# Side-chain swaps in a minibinder for a Ferrovibrio PAS domain-containing protein

Target, a PAS domain-containing protein from Ferrovibrio: MAAPADGIRNVRYAQLDSVDRLSHPLLRRLHDEWLAAIPAGLPGYDFIDPHRLRYLLGYLLVIGVVRGVQDSMRFHYRLIGSDLVARVGRDVTGLWMDEHPDPEVARDGPPACRLAAETGQPVHITAQRVIFDKRYPLEYLLLPLANAGGSIDRLLIAQLYPPDAPRLPYGGGSPQEVA

Starting minibinder: MEEIKAKVEDDLIVVVVKNAEVVDPKEEVKKNFDLYKYYALEAYGDLDAKIDLVDYFYDIEVKKLYVIYRVR

The two are predicted to dock like this:
Amino acid sequence: MAAPADGIRNVRYAQLDSVDRLSHPLLRRLHDEWLAAIPAGLPGYDFIDPHRLRYLLGYLLVIGVVRGVQDSMRFHYRLIGSDLVARVGRDVTGLWMDEHPDPEVARDGPPACRLAAETGQPVHITAQRVIFDKRYPLEYLLLPLANAGGSIDRLLIAQLYPPDAPRLPYGGGSPQEVA
Amino acid sequence: MEEIKAKVEDDLIVVVVKNAEVVDPKEEVKKNFDLYKYYALEAYGDLDAKIDLVDYFYDIEVKKLYVIYRVR
Repeated sequence: MAAPADGIRNVRYAQLDSVDRLSHPLLRRLHDEWLAAIPAGLPGYDFIDPHRLRYLLGYLLVIGVVRGVQDSMRFHYRLIGSDLVARVGRDVTGLWMDEHPDPEVARDGPPACRLAAETGQPVHITAQRVIFDKRYPLEYLLLPLANAGGSIDRLLIAQLYPPDAPRLPYGGGSPQEVA
Repeated sequence: MEEIKAKVEDDLIVVVVKNAEVVDPKEEVKKNFDLYKYYALEAYGDLDAKIDLVDYFYDIEVKKLYVIYRVR
């Protein structure tokens, strides 16, 4: 059986119906913090505070939700943590998700983001990252965030790699290498 | 036009560069390594502290570059 090409594969997503579905304790913590903010309405951009989210630094990204004519909805990579960039080997900040260079991400990412944006509920994703003919399990939590007017205009995403997944060359490597 | 501020909570130091025009966040942090480290240590209150760079990212919509350190 030939090894799959490098990239994200086997994407499965669903609205999160129980925190127990999240296997990683840091995702459970993130979910609980988001849920705690809900009595005041959906959290906004101020939720994205590196001090609040210090336990996930490097593994966060923010997607802009951009609505157009005829109920269209597109997803924009607004910011990406440096560890995620290192695991991918490229920084796709500023790209549209439907134009992502990995066609599996372009195909499978937008429907998951649309579910979160339309329902206002967390979405759980599992997938596999293929690097050098090995498969590494990935787990994501997508959290909708709203602007002051109550419109969901951003998704906060935590995307966790297992510790043994390698980092790829990209202009000199991880944040630790910059220090 | 750029404005650099830092905020410290416990062992985490967040340097924010406002009104930043950044093409490549990794290269920007490398280019300004000493400057951002100085702002971090000044805000921490100990220029001799040992700090590690733990994350950086650029928010393209609000033009803010975040450079995040942890004190050893």

Every structure and outcome here is a model's prediction, and none comes from an experiment.

## Trial 1: E9K

Binder Glu9, in the first strand, rests against target His51 and has a backbone hydrogen bond to target Arg54. The swap gives a large predicted loss. Lys9 still meets the histidine, but the hydrogen bond is gone, which may matter more than the charge reversal itself.

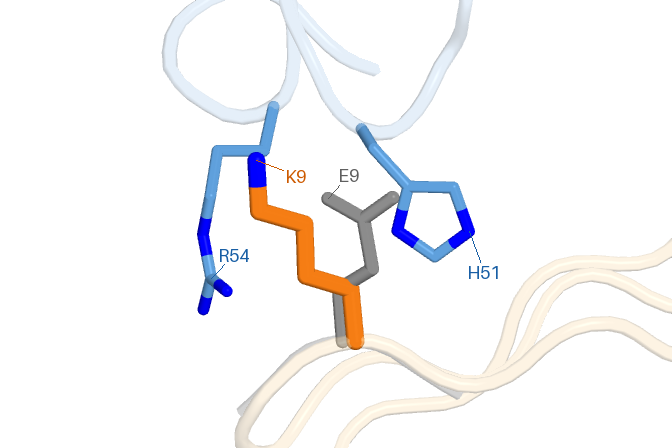
E9K beside target His51 and Arg54, with the old side chain gray, the new one orange and target residues blue. Each close-up shows one of several predicted models, with close polar atoms joined by dashes; the text counts only contacts that most of the models share.

## Trial 2: D55E

In the binder's third strand, Asp55 touches target Leu57 and Gly58 and hydrogen-bonds to Gly58 and Ser82. Lengthening it is expected to hurt. Glu55 keeps the hydrogen bonds but no longer packs against the glycine, so it may fit less well among these neighbors.

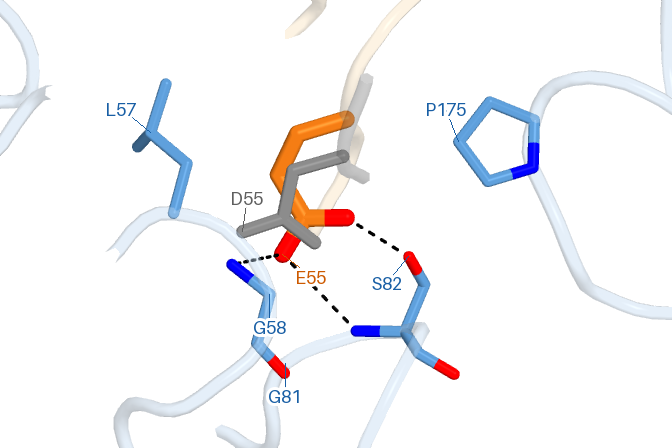
D55E with target Leu57, Gly58 and Ser82.

## Trial 3: K7P

Binder Lys7, in the first strand, lies against target His51 and hydrogen-bonds to it through the backbone. With proline, the design is far less likely to bind, by the model, and cannot be placed reliably. Proline lacks an amide hydrogen and suits strands poorly, so it probably distorts this edge.

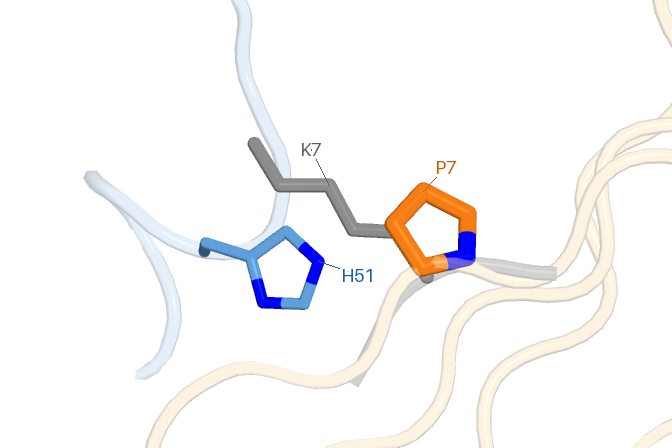
K7P laid onto the parent's pose, next to target His51.

## Trial 4: K26Y

On the binder's helix, Lys26 touches target Gly172 and Gly173, hydrogen-bonding to the former's backbone. Predicted binding is improved, and this becomes the parent. Tyr26 and binder Asp24 now meet target Tyr170, while binder Tyr56 gains a backbone hydrogen bond to target Ser82. A ring may give the target's C-terminal stretch a better surface to settle on.

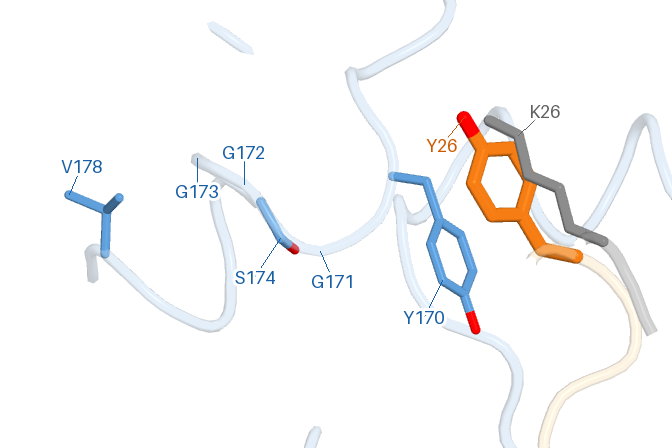
K26Y with target Tyr170, Gly172 and Gly173.

## Trial 5: V54L+I68V+R70E

Binder Val54, in the third strand, only grazes the target. In the fourth, Ile68 covers target Pro50 and Leu57, and Arg70 hydrogen-bonds to the backbone of target Arg54 despite their like charges. Together the swaps are predicted to be very harmful.

Glu70 forms a salt bridge with that arginine, but binder Val68 and Tyr66 lose target Pro50, and binder Leu12 loses target Leu57. Thinner hydrophobic packing is a plausible cause, though no swap is isolated.

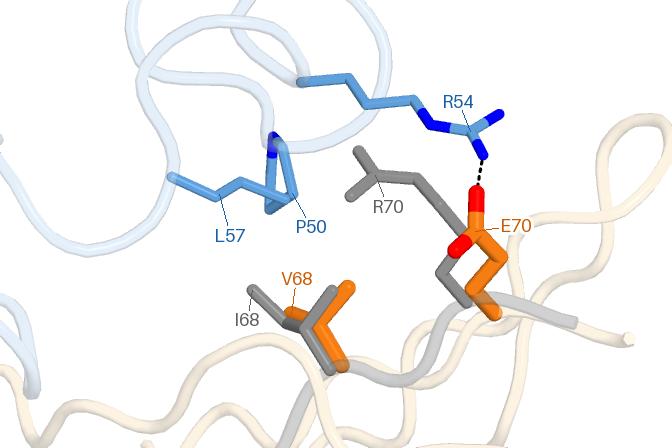
I68V and R70E with target Pro50, Arg54 and Leu57.

## Trial 6: D55E

In the parent carrying Tyr26, binder Asp55 still engages target Leu57, Gly58 and Ser82. Predicted binding is sharply reduced. Glu55 shifts its packing from target Gly58 to Gly81, and binder Tyr56 loses its backbone hydrogen bonding with target Ser82, suggesting that the extra length displaces the strand here.

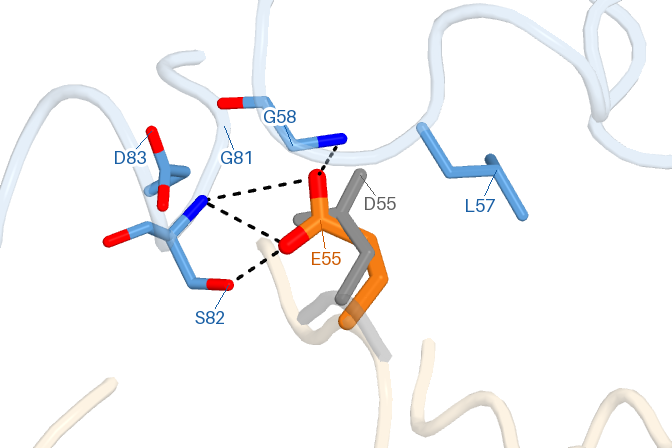
D55E among target Leu57, Gly58, Gly81 and Ser82.

## Trial 7: L12S

Binder Leu12, in the second strand, nestles among target His51, Arg54 and Leu57. Serine is expected to hurt badly. The model finds no convincing arrangement for the complex, probably because a small polar group cannot replace leucine's nonpolar bulk.

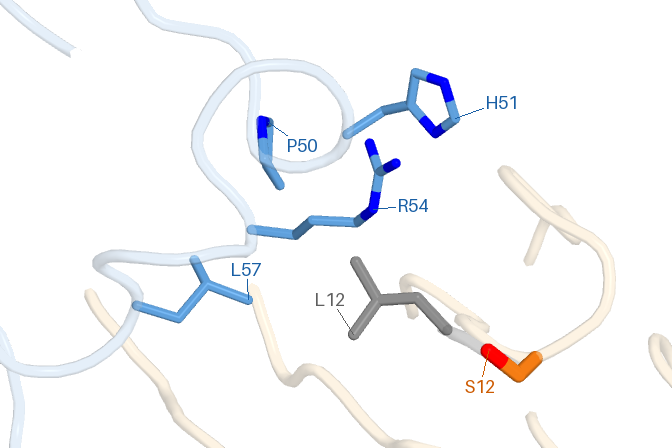
L12S with target Pro50, His51, Arg54 and Leu57.

## Trial 8: E27M+I60V+E61Y

Glu27, on the binder's helix, has no lasting target contact. In a binder loop, Ile60 pairs backbones with target Arg78, and Glu61 forms salt bridges with target Arg78 and Arg154. The result is a predicted loss.

Val60 preserves the pairing, but Tyr61 cannot make the bridges, and binder Tyr56 loses its backbone bonding to target Ser82. Removing an acid near the arginines may contribute, but the swaps cannot be separated.

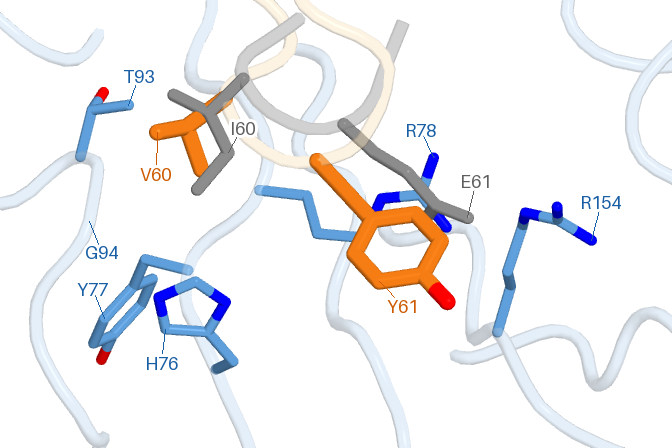
I60V and E61Y with target His76, Arg78 and Arg154.

## Trial 9: V62E

Binder Val62, in the same loop, just brushes target Tyr45 and Arg78. Glutamate is expected to help and is carried forward. Glu62 lies against the tyrosine, and the binder's helix gains contact with target Pro175. Extra negative charge likely suits this arginine-bearing patch, although no new salt bridge appears.

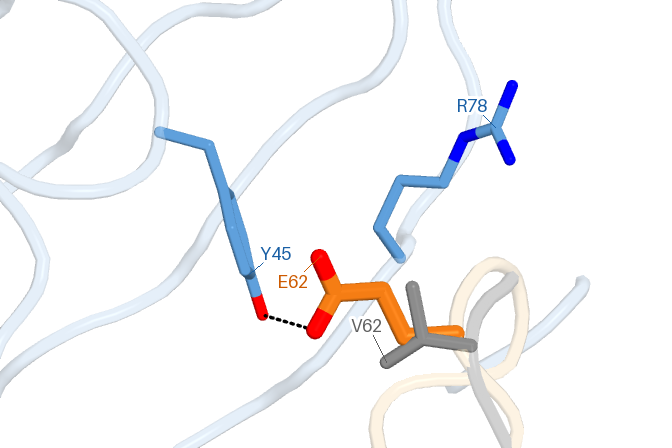
V62E beside target Tyr45 and Arg78.

## Trial 10: E9K

In this parent, binder Glu9 touches only target His51. Predicted binding is unchanged, and the parent stays. Lys9 keeps that contact. Unlike in trial 1, there is no hydrogen bond to target Arg54 to lose, which may explain the difference.

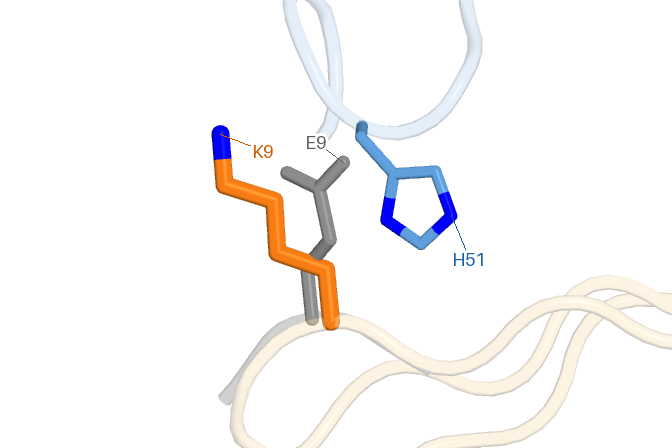
E9K next to target His51.

## Trial 11: E9N+F33L+E61L

Binder Glu9 meets target His51, the helix's Phe33 touches target Gln176 and Ala179, and binder Glu61 bridges to target Arg78 and Arg154. By the model, the variant is less likely to bind.

Asn9 gains a backbone hydrogen bond to target Arg54, and Leu33 moves to target Val178. Leu61 gives up the bridges, though binder Glu62 picks one up, and packing on target Pro175 thins. Either loss could be responsible.

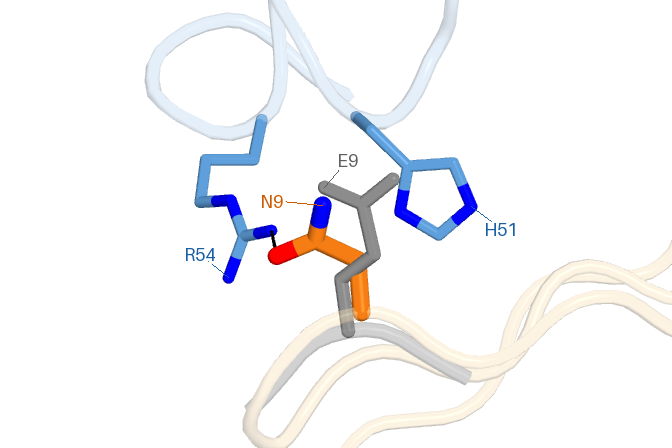
E9N with target His51 and Arg54.

## Trial 12: E9Q

Binder Glu9, against target His51, becomes its neutral amide. The swap is predicted to be harmless, but is not kept. Gln9 holds the same contact, so charge here appears unimportant in this parent.

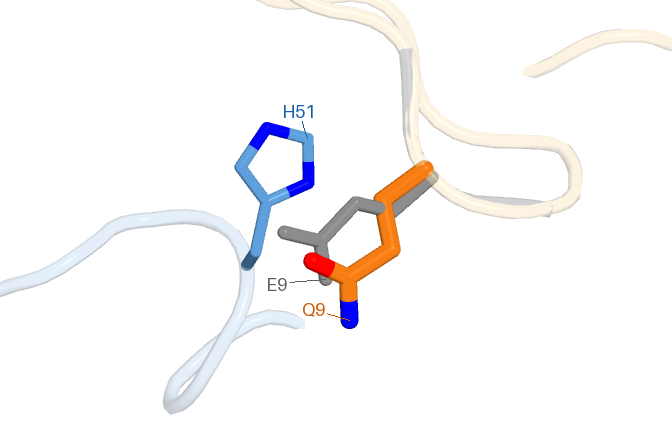
E9Q beside target His51.

## Trial 13: F33Y

Binder Phe33 sits against target Gln176 and Ala179. Adding a hydroxyl leaves predicted binding about the same, so the parent stands. Tyr33 touches target Pro175 and Gln176, and binder Leu53 gains a backbone hydrogen bond to the latter, apparently an even trade.

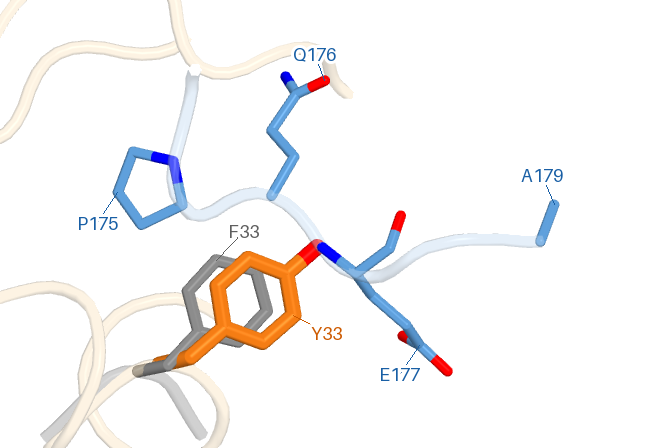
F33Y with target Pro175, Gln176 and Ala179.

## Trial 14: Y26H

Binder Tyr26 now lies along target Gly173, Ser174 and Pro175. Histidine is expected neither to help nor to hurt, and tyrosine stays. His26 hydrogen-bonds to the backbones of target Tyr170, Gly171 and Gly173, but these bonds may merely replace ones made with water.

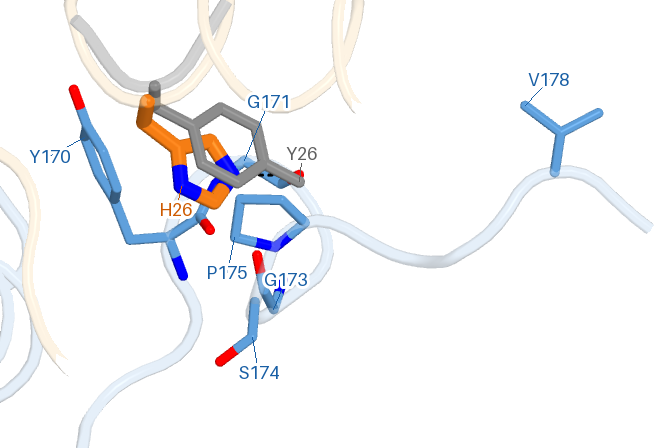
Y26H with target Tyr170, Gly171, Gly173 and Pro175.

## Trial 15: Y66D

Binder Tyr66, in the fourth strand, presses against target Pro50. A large predicted loss follows the swap. Asp66 hardly reaches the proline, and binder Asp59 loses its packing on target Leu79. A short, charged side chain probably leaves this nonpolar patch poorly covered.

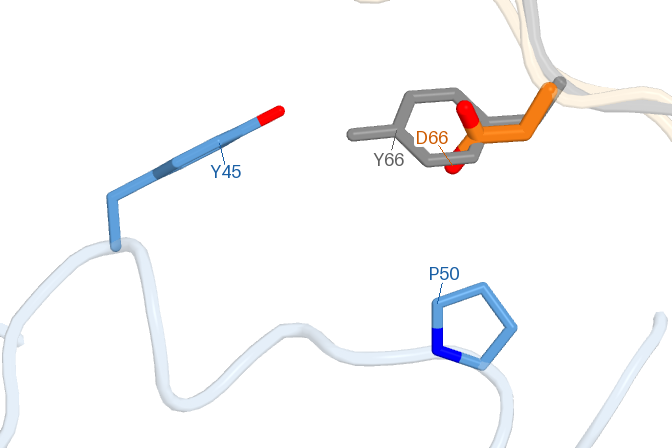
Y66D beside target Tyr45 and Pro50.

## Trial 16: D55E+F57M+Y66F

Binder Asp55 engages target Leu57, Gly58 and Ser82, while binder Phe57 and Tyr66 cover target Leu79 and Pro50, respectively. The combination is a predicted gain and becomes the parent.

Glu55 retains the hydrogen bonds, Met57 stays on target Leu79, and Phe66 reaches both that leucine and the proline. Binder Lys7 regains its backbone bond to target His51. Since D55E alone is predicted to hurt earlier parents, repacking nearby may accommodate it, but no single swap can take the credit.

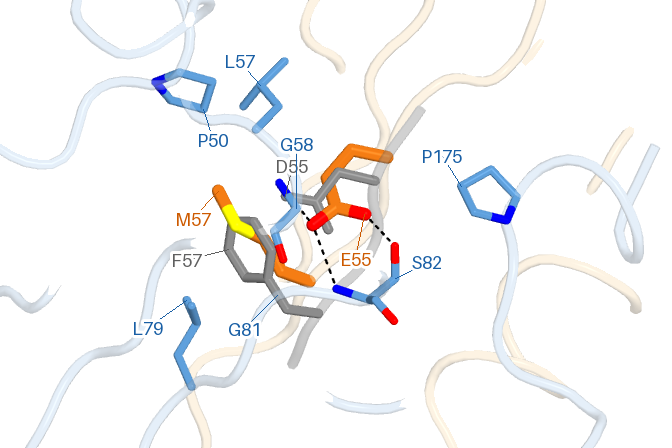
D55E and F57M with target Leu57, Gly58, Leu79 and Ser82.

## Trial 17: L12F

Binder Leu12 still sits among target His51, Arg54 and Leu57. Phenylalanine reduces predicted binding. Phe12 keeps only the arginine, whose salt bridge passes from binder Asp11 to Asp10. Taken with the serine result, this suggests a site that selects for shape as well as hydrophobicity.

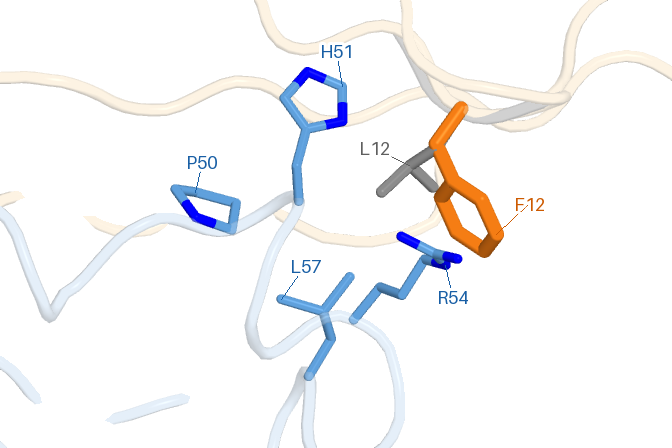
L12F among target Pro50, His51, Arg54 and Leu57.

## Trial 18: R70E

Binder Arg70 holds its positive charge close to target Arg54. Reversing it leaves predicted binding essentially unchanged, and the swap is not kept. Glu70 makes a salt bridge with the arginine, but binder Leu12 slips off target Leu57, perhaps cancelling any benefit.

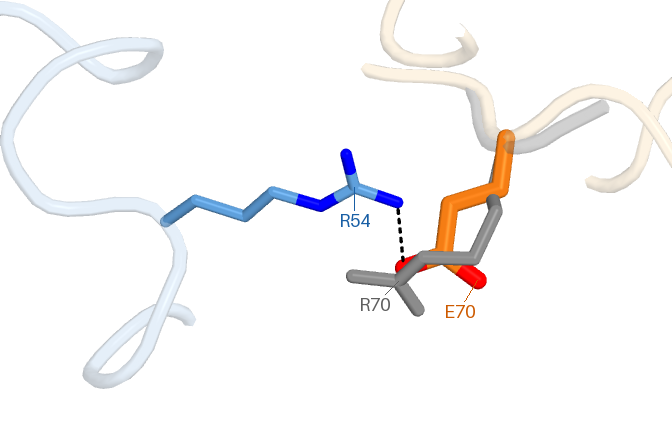
R70E next to target Arg54.

## The final design

The best design comes from trial 16 and carries K26Y+D55E+F57M+V62E+Y66F. By the model, it is far more likely to bind than the start, and its interface is confidently predicted.

Final sequence: MEEIKAKVEDDLIVVVVKNAEVVDPYEEVKKNFDLYKYYALEAYGDLDAKIDLVEYMYDIEEKKLFVIYRVR

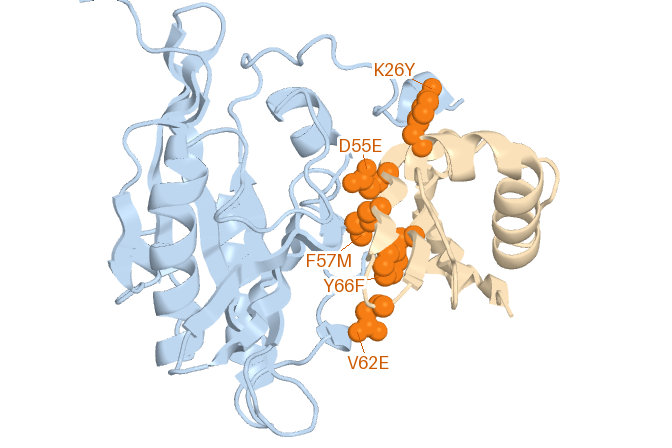
The final complex, with the target pale blue, the binder pale orange and side chains that differ from the start as orange spheres.

## What the target wants from a binder

The predictions favor well-fitted nonpolar cover over target Pro50, Leu57 and Leu79: leucine at binder position 12, an aromatic ring at 66 and, less certainly, Met57 and Ile68. They also favor an acidic binder loop, with Asp59, Glu61 and Glu62 near target Arg78 and Arg154, and Ile60 pairing backbones with target Arg78.

A ring at binder position 26, tyrosine or histidine, suits the target's C-terminal stretch. An acid at binder position 55 hydrogen-bonds to target Gly58 and Ser82, though glutamate is favored only in the design that also has Met57 and Phe66. Binder positions 33 and 70 tolerate the single swaps tried, as does 9 in a later parent.

The predictions argue against proline at binder position 7, serine or phenylalanine at 12, and aspartate at 66. Added hydrogen bonds or salt bridges do not necessarily improve predicted binding, and a swap's effect can change with its parent.